# Greasy and charged surfaces on carbon monoxide dehydrogenase subunit G

A surface that places tryptophans and leucines beside arginines poses two chemical problems at once. Its nonpolar groups must be shielded from water, while its charges need either water or a polar partner. Here such a site, on carbon monoxide dehydrogenase subunit G from Nannocystis, meets a 65-residue helical minibinder. All structures and binding effects are computed rather than measured.

Target sequence: MPAFHLRSDWTFLAPPERLWPLIADSPQYPRWWPGFERAEQVDDDGGVVRCRVRGDFGLTLEFVQHVVVREPPRRLEFRADGDLVGRGTWALAVHGGGTRVVMLWEVDLGRAWLRTLSRLPPVKRWMARSHHRVMEQGRRSLAALLGE

Starting binder: SRAERRIRFLLRLALRYARQAYRVEQRARRDGDDSEATKQKIQDLIKMSRFLLAVARDEWELANQ

Co-folded model of the target and the binder:
């Protein structure tokens, strides 16, 4: 089964308690994360967020995030459905007086023509690179917000 | 080089999808077919072509850094 298994590993000087409100509040991502065009909470509980993410060269992916585990300030797990189908995990831990953040995506593409093209090795490689570019934008923006 | 071969492959494939989109559009016009299914097929083929051009551009930029 073709699946993307994508890992990002970030380190910050700030403690987890400062990072958690930024990472766990996905409706606010568009305010600071360049690749997140839209993130709209659609339920009363804050567990369902409709997202639109812009990748490289205008590729836009739309999906719904369903939070399934929320353990402040350490762990957020969610399922995704739409253009991305699968699950994501944010894990925050104390590291050297600051925080280590690990983000894991385990997803398939929900749009048939994208899934078909992603079987081509250069396309799969490009999609992984595009993901990592979006994640690096997020890291840099968080670092800036934290004064780091 | 391998990067040049990949770029050429991606460009040729993008052209194939663009040509297919054009053929489907011309057939739909000839037949008076304005169904949503046909419109979606044309849109998908155009998106596939544009996407492959974007991948090829990224490959070119990386190779010429």

The target presents a largely helical stretch from Trp113 to Arg133, with Phe57 and Leu120 on loops. Each candidate mutates the binder and is compared with the running best, initially the starting design.

## The end of helix 2 and the contact from helix 1

The first candidate is p.Arg57Pro/p.Leu62Met. In helix 2, binder Arg57 rests against target Phe57, and Leu62 against target Arg129. The prediction is reduced binding. Methionine keeps the Arg129 contact, proline holds none, and binder Lys47 now lies near the like charge of target Arg111. Proline lacks the backbone NH that a helix needs and is the likelier cause, though the mutations are not separated.

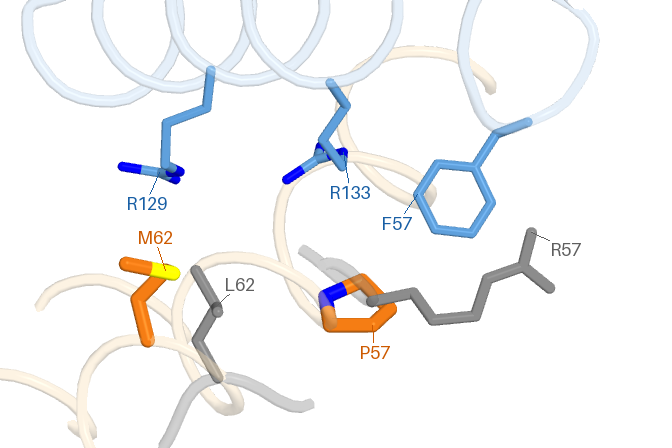
The p.Arg57Pro/p.Leu62Met sites with target Phe57, Arg129 and Arg133, showing old side chains in gray, new ones in orange and target residues in blue. Only one of the repeated predictions is pictured each time, with dashes for its possible hydrogen bonds; only those that persist from model to model count as bonds in the text.

Binder Glu61 only grazes target Phe57. After p.Glu61Asp, the predicted affinity is about the same. The shorter acid has no lasting contact, so the original touch probably contributes little.

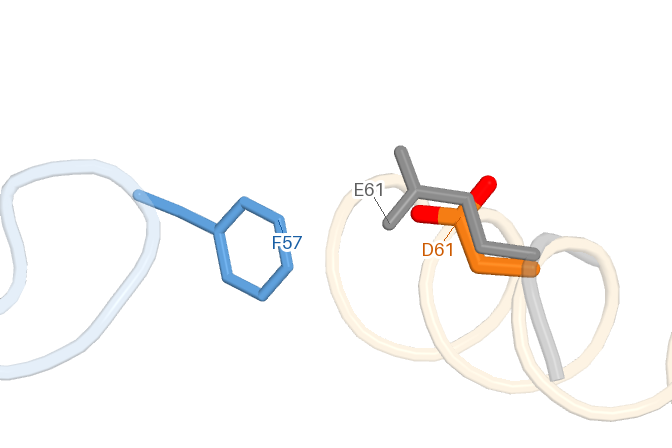
The p.Glu61Asp site with target Phe57.

In helix 1, Leu10 lies against target Pro122. Variant p.Leu10Ile is modelled as a compromised binder. Isoleucine still meets Pro122, but neighbouring Phe9 loses target Leu120. Branching closer to the backbone may change how this helix seats.

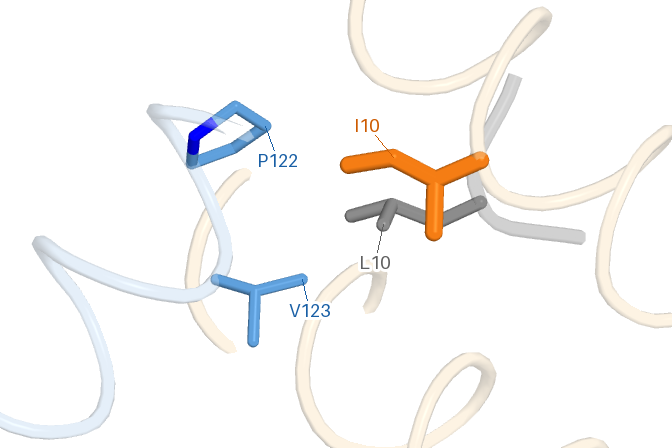
The p.Leu10Ile site with target Pro122 and Val123.

Candidate p.Leu62Ile makes the same exchange at the leucine beside target Arg129. With it, recognition is expected to continue essentially unaltered. The contact survives, and binder Asp58 gains a hydrogen bond to target Trp126 without evident benefit. The helix end seems indifferent to branching.

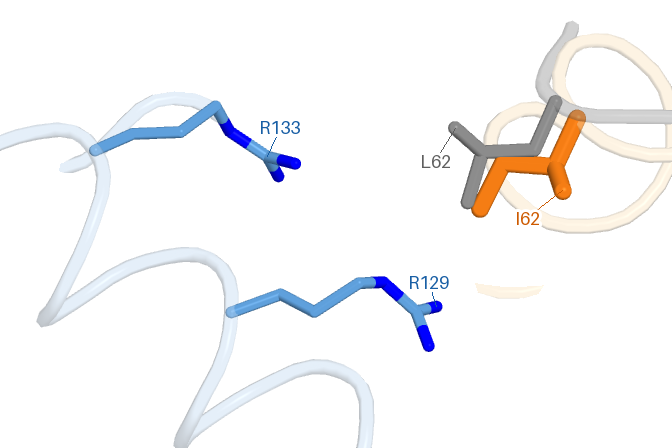
The p.Leu62Ile site with target Arg129 and Arg133.

## The nonpolar centre and its flanks

Candidate p.Phe51Glu alters the middle of helix 2, where the ring nestles among target Leu59, Trp113, Leu114, Leu117, Val123, Trp126 and Met127. The predicted call is sharply reduced binding. No reliable bound arrangement emerges, probably because a carboxylate would give up its water here with no countercharge in return.

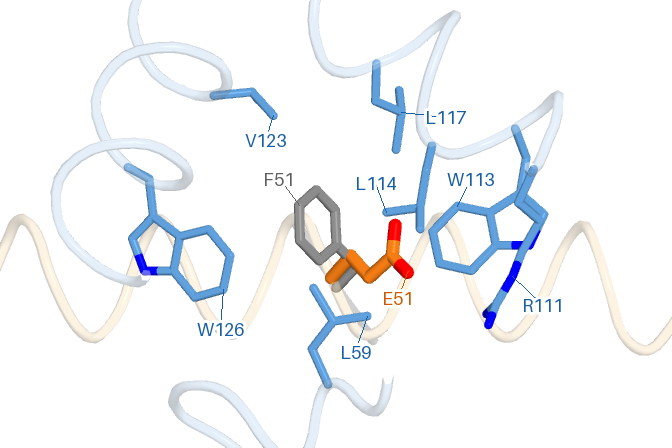
Variant p.Phe51Glu laid onto the earlier pose, with target Leu59, Arg111, Trp113, Leu114, Leu117, Val123 and Trp126.

Mutation p.Leu62Gln puts an amide in place of the leucine that leans on target Arg129. The computed affinity afterwards is roughly unchanged. Glutamine merely brushes target Arg133, suggesting that nonpolar packing is optional here.

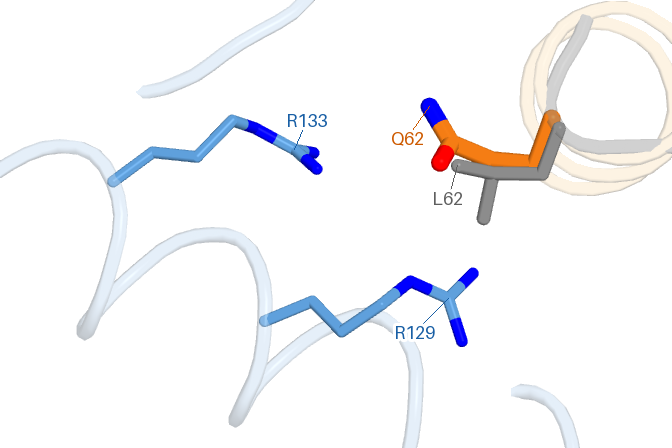
The p.Leu62Gln site with target Arg129 and Arg133.

Candidate p.Phe51Asn/p.Asp58Asn replaces both the central ring and an aspartate that touches target Phe57 and Trp126 and forms salt bridges with target Arg129 and Arg133. It behaves in prediction as a severely compromised binder, and its placement is uncertain. Burying an amide and removing the charge pairing could each be costly, so this result does not establish the worth of Asp58 alone.

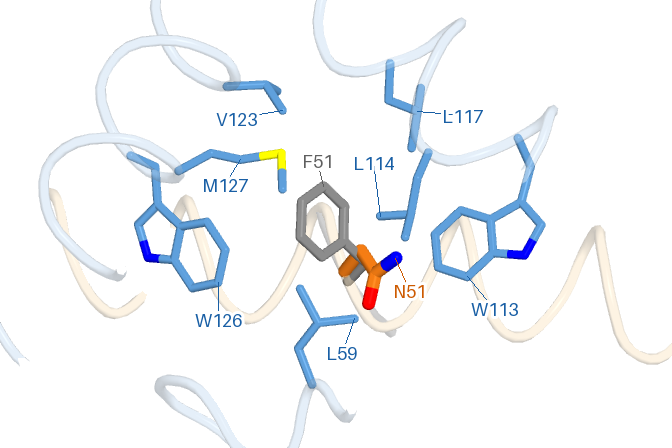
The p.Phe51Asn site, with the variant laid onto the earlier pose, among target Leu59, Trp113, Leu114, Leu117, Val123, Trp126 and Met127.

Mutation p.Leu10Arg returns to the leucine on target Pro122. Should it be made, recognition is predicted to deteriorate greatly. The binder finds no dependable position. A long cation is presumably a poor partner for a proline ring, especially on an already positive surface.

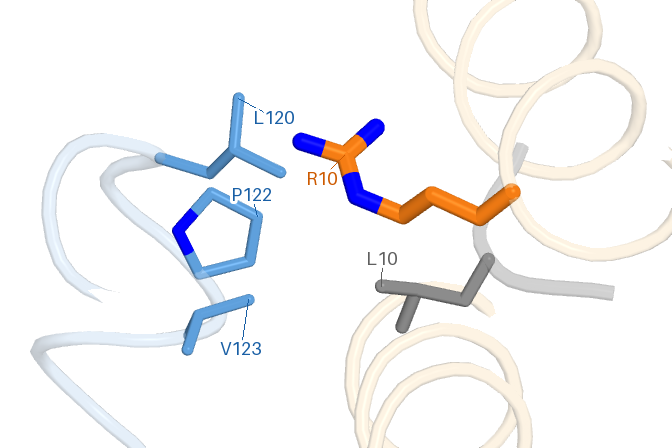
The p.Leu10Arg site with target Leu120, Pro122 and Val123.

Next door, p.Phe9Ile replaces the ring that covers target Leu120. The calculation points to reduced binding. Isoleucine makes no persistent contact, perhaps because it is shorter and lacks a broad, flat face.

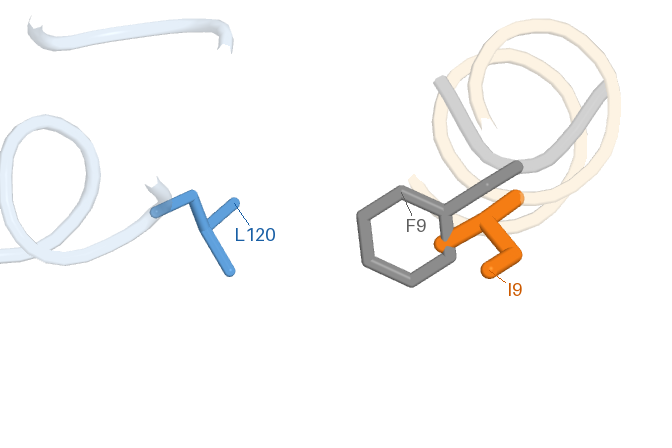
The p.Phe9Ile site with target Leu120.

## Helix 2 along the target's tryptophans

In p.Lys47Ser/p.Ala54Thr, the outgoing lysine lies on target Trp113 and the alanine on target Phe57. After these mutations the predicted affinity is higher, and the candidate becomes the running best. Serine still meets Trp113, while threonine touches target Trp126 as well as Phe57. Threonine may fill space between the rings, and losing lysine may ease repulsion from a positive target, but neither effect is isolated.

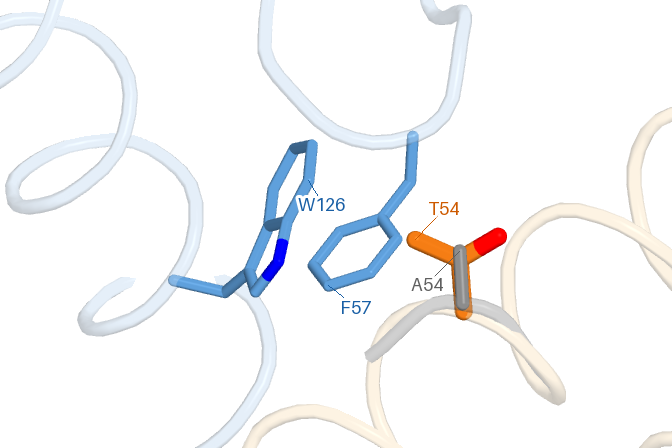
The p.Ala54Thr site with target Phe57 and Trp126.

Binder Glu59 forms a salt bridge with target Arg125. Variant p.Glu59Gln is modelled as roughly equivalent to the running best. Glutamine only skims target Trp126 and Arg129. Binder Met48 gains target Thr116 and Asp58 hydrogen-bonds to Trp126, while Leu10, Thr54 and Val55 lose target Pro122, Trp126 and Val123, respectively. These shifts may cancel, or the salt bridge may be worth little in competition with water.

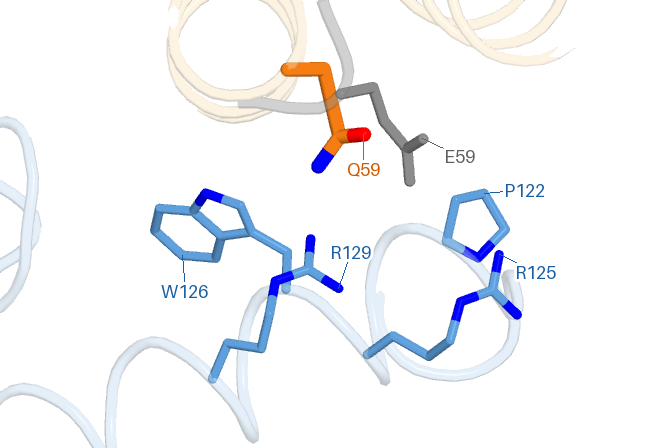
The p.Glu59Gln site with target Pro122, Arg125, Trp126 and Arg129.

Candidate p.Met48Leu/p.Thr54Ser changes the methionine spanning target Trp113 and Leu117 and the threonine between target Phe57 and Trp126. With both in place, recognition is expected to deteriorate steeply, and no trustworthy complex results. Leucine is branched and less adaptable than methionine, and serine lacks threonine's methyl group. Either could spoil the fit.

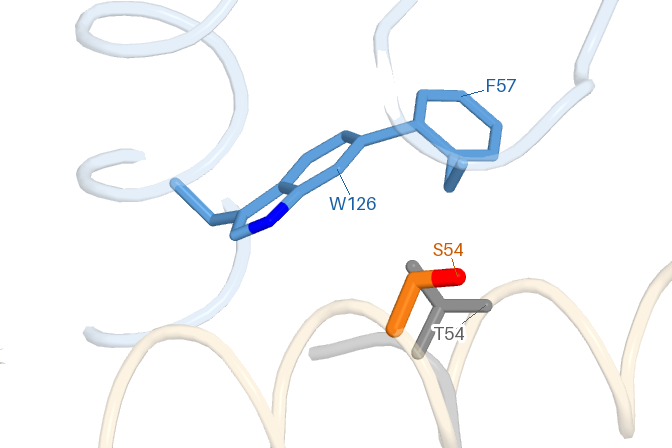
The p.Thr54Ser site with target Phe57 and Trp126.

Candidate p.Phe51Leu revisits the ring enclosed by target Trp113, Trp126 and their aliphatic neighbours. The predicted call is enhanced binding, making this the new running best. Leucine touches a smaller area, keeping target Trp113, Leu117 and Trp126, while binder Val55 gains target Pro122. A less bulky, still nonpolar side chain may let the helix settle more comfortably.

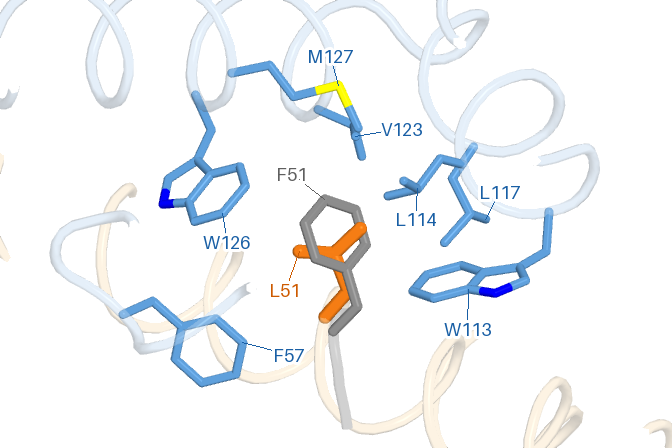
The p.Phe51Leu site with target Phe57, Trp113, Leu114, Leu117, Val123, Trp126 and Met127.

One turn earlier, p.Met48Gln replaces the methionine on target Trp113 and Leu117. The computed affinity is then far lower, with no convincing docked arrangement. Glutamine has a similar length, so its polar amide is the likely liability against these greasy partners.

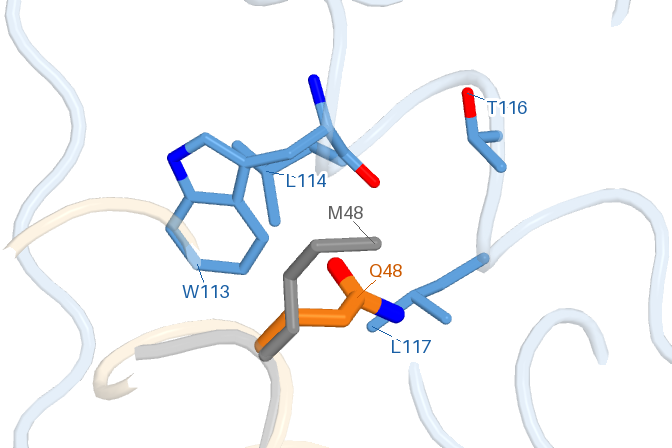
Variant p.Met48Gln laid onto the earlier pose, with target Trp113, Leu114, Thr116 and Leu117.

## The loop contacts and the face of helix 2

Mutation p.Phe9Tyr adds a hydroxyl to the ring on target Leu120. The variant is predicted to bind about as well as the running best, although tyrosine scarcely reaches Leu120. Set beside the isoleucine result, this suggests a preference for an aromatic ring that the contact alone does not explain.

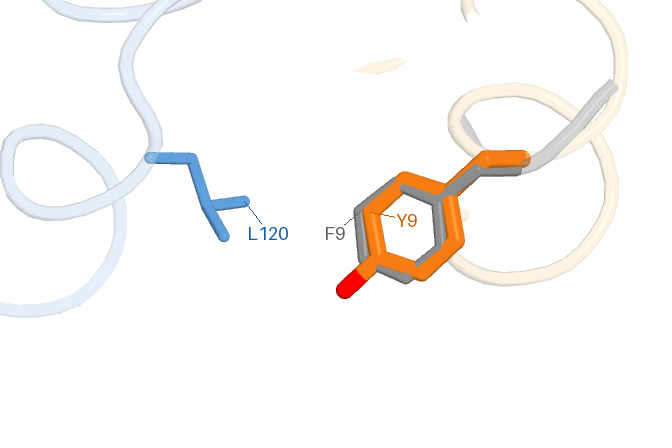
The p.Phe9Tyr site with target Leu120.

Candidate p.Leu52Pro/p.Glu59Met alters a leucine on target Leu117 and the glutamate that now lies on target Pro122 while pairing with Arg125. Should both changes be made, modelled recognition deteriorates markedly. Proline hardly touches Leu117, and methionine keeps Pro122 without the salt bridge. Binder Asp44 and Leu51 lose target Trp113, Met48 loses Leu117, and binder Arg50 gains packing and a hydrogen bond to the backbone of target Phe57. Since glutamine was tolerated at binder position 59, a helix distorted by proline is the more plausible cause.

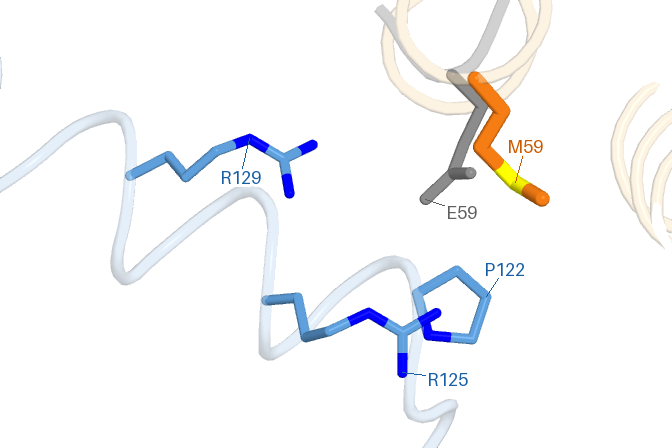
The p.Glu59Met site with target Pro122, Arg125 and Arg129.

Candidate p.Arg57Glu reverses the charge of a binder residue now in only glancing contact with target Phe57. The prediction is little or no effect on binding. Glutamate has no stable partner. Arginine thus looks dispensable, which supports a backbone explanation for the earlier result with proline here.

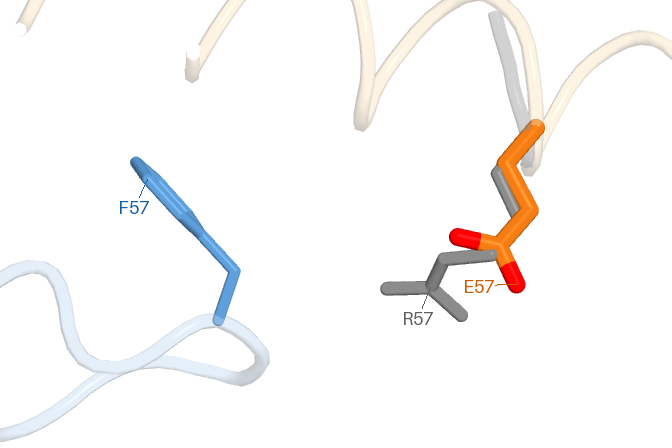
The p.Arg57Glu site with target Phe57.

Binder Leu51 sits against target Trp113, Leu117 and Trp126. After p.Leu51His, the predicted affinity is much lower, and the binding mode is unresolved. Histidine offers a ring, but its nitrogens probably go without hydrogen-bond partners in this hollow.

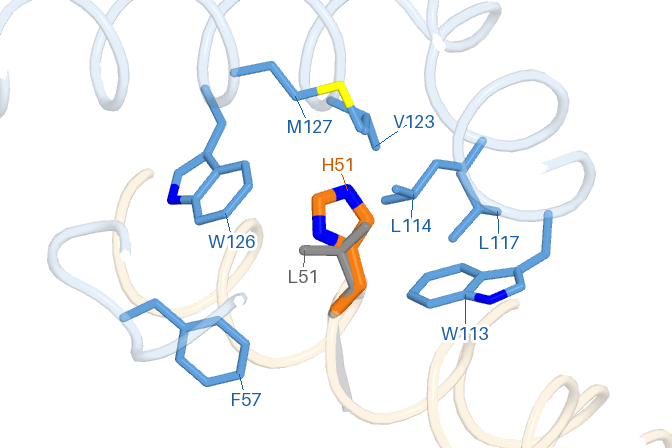
Variant p.Leu51His laid onto the earlier pose, with target Phe57, Trp113, Leu114, Leu117, Val123, Trp126 and Met127.

Farther up helix 2, Asp44 touches target Trp113. Variant p.Asp44Met is modelled as about equivalent to the running best. Methionine keeps the contact, so this edge of the patch seems to accept charged and nonpolar groups alike.

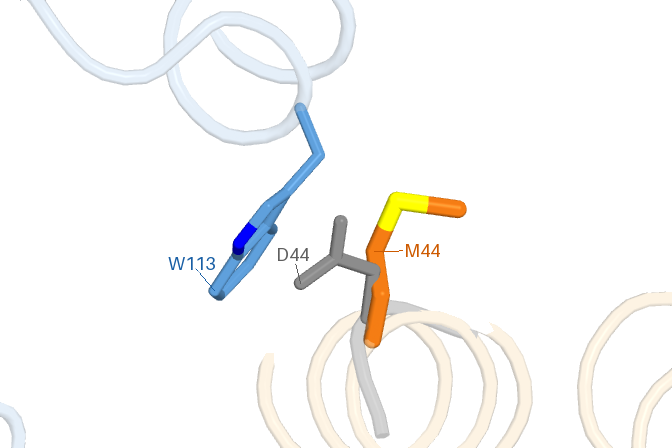
The p.Asp44Met site with target Trp113.

## What the site asks of a binder

The best design overall carries p.Lys47Ser/p.Phe51Leu/p.Ala54Thr. It is predicted to bind far better than the starting design, through a confidently modelled interface.

Final binder: SRAERRIRFLLRLALRYARQAYRVEQRARRDGDDSEATKQKIQDLISMSRLLLTVARDEWELANQ

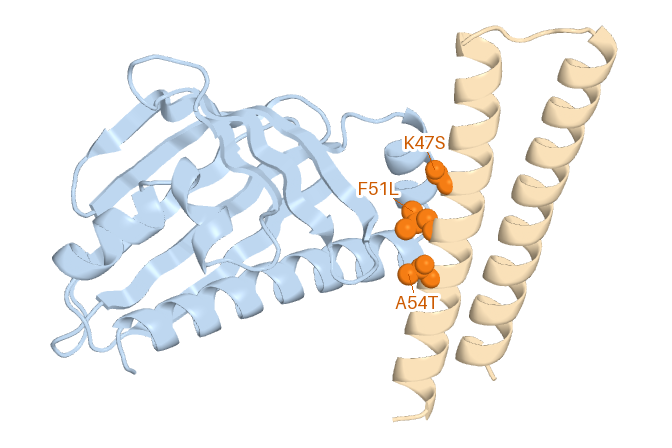
The final complex, with the target in pale blue, the binder in pale orange and side chains that differ from the start as orange spheres.

The predictions favor an unbroken helix 2 laying nonpolar side chains on target Trp113, Leu117 and Trp126. Binder position 51 does best with leucine, ahead of the larger phenylalanine, and position 48 with methionine. Leu52 and Val55 extend this surface, and Ser47 and Thr54 are favored as a pair. In helix 1, the predictions prefer an aromatic residue at position 9, near target Leu120, and leucine at position 10, against target Pro122.

Binder Asp58 and Glu59 pair with target Arg129 and Arg125, respectively. The charge at 59 appears optional, whereas Asp58 is never changed alone and is prudently kept. Binder positions 44, 57, 61 and 62 accept some variation without predicted gain. The changes to avoid are polar or charged groups at 48 and 51, isoleucine at 9 or 10, arginine at 10 and, by inference from paired mutations, proline within helix 2.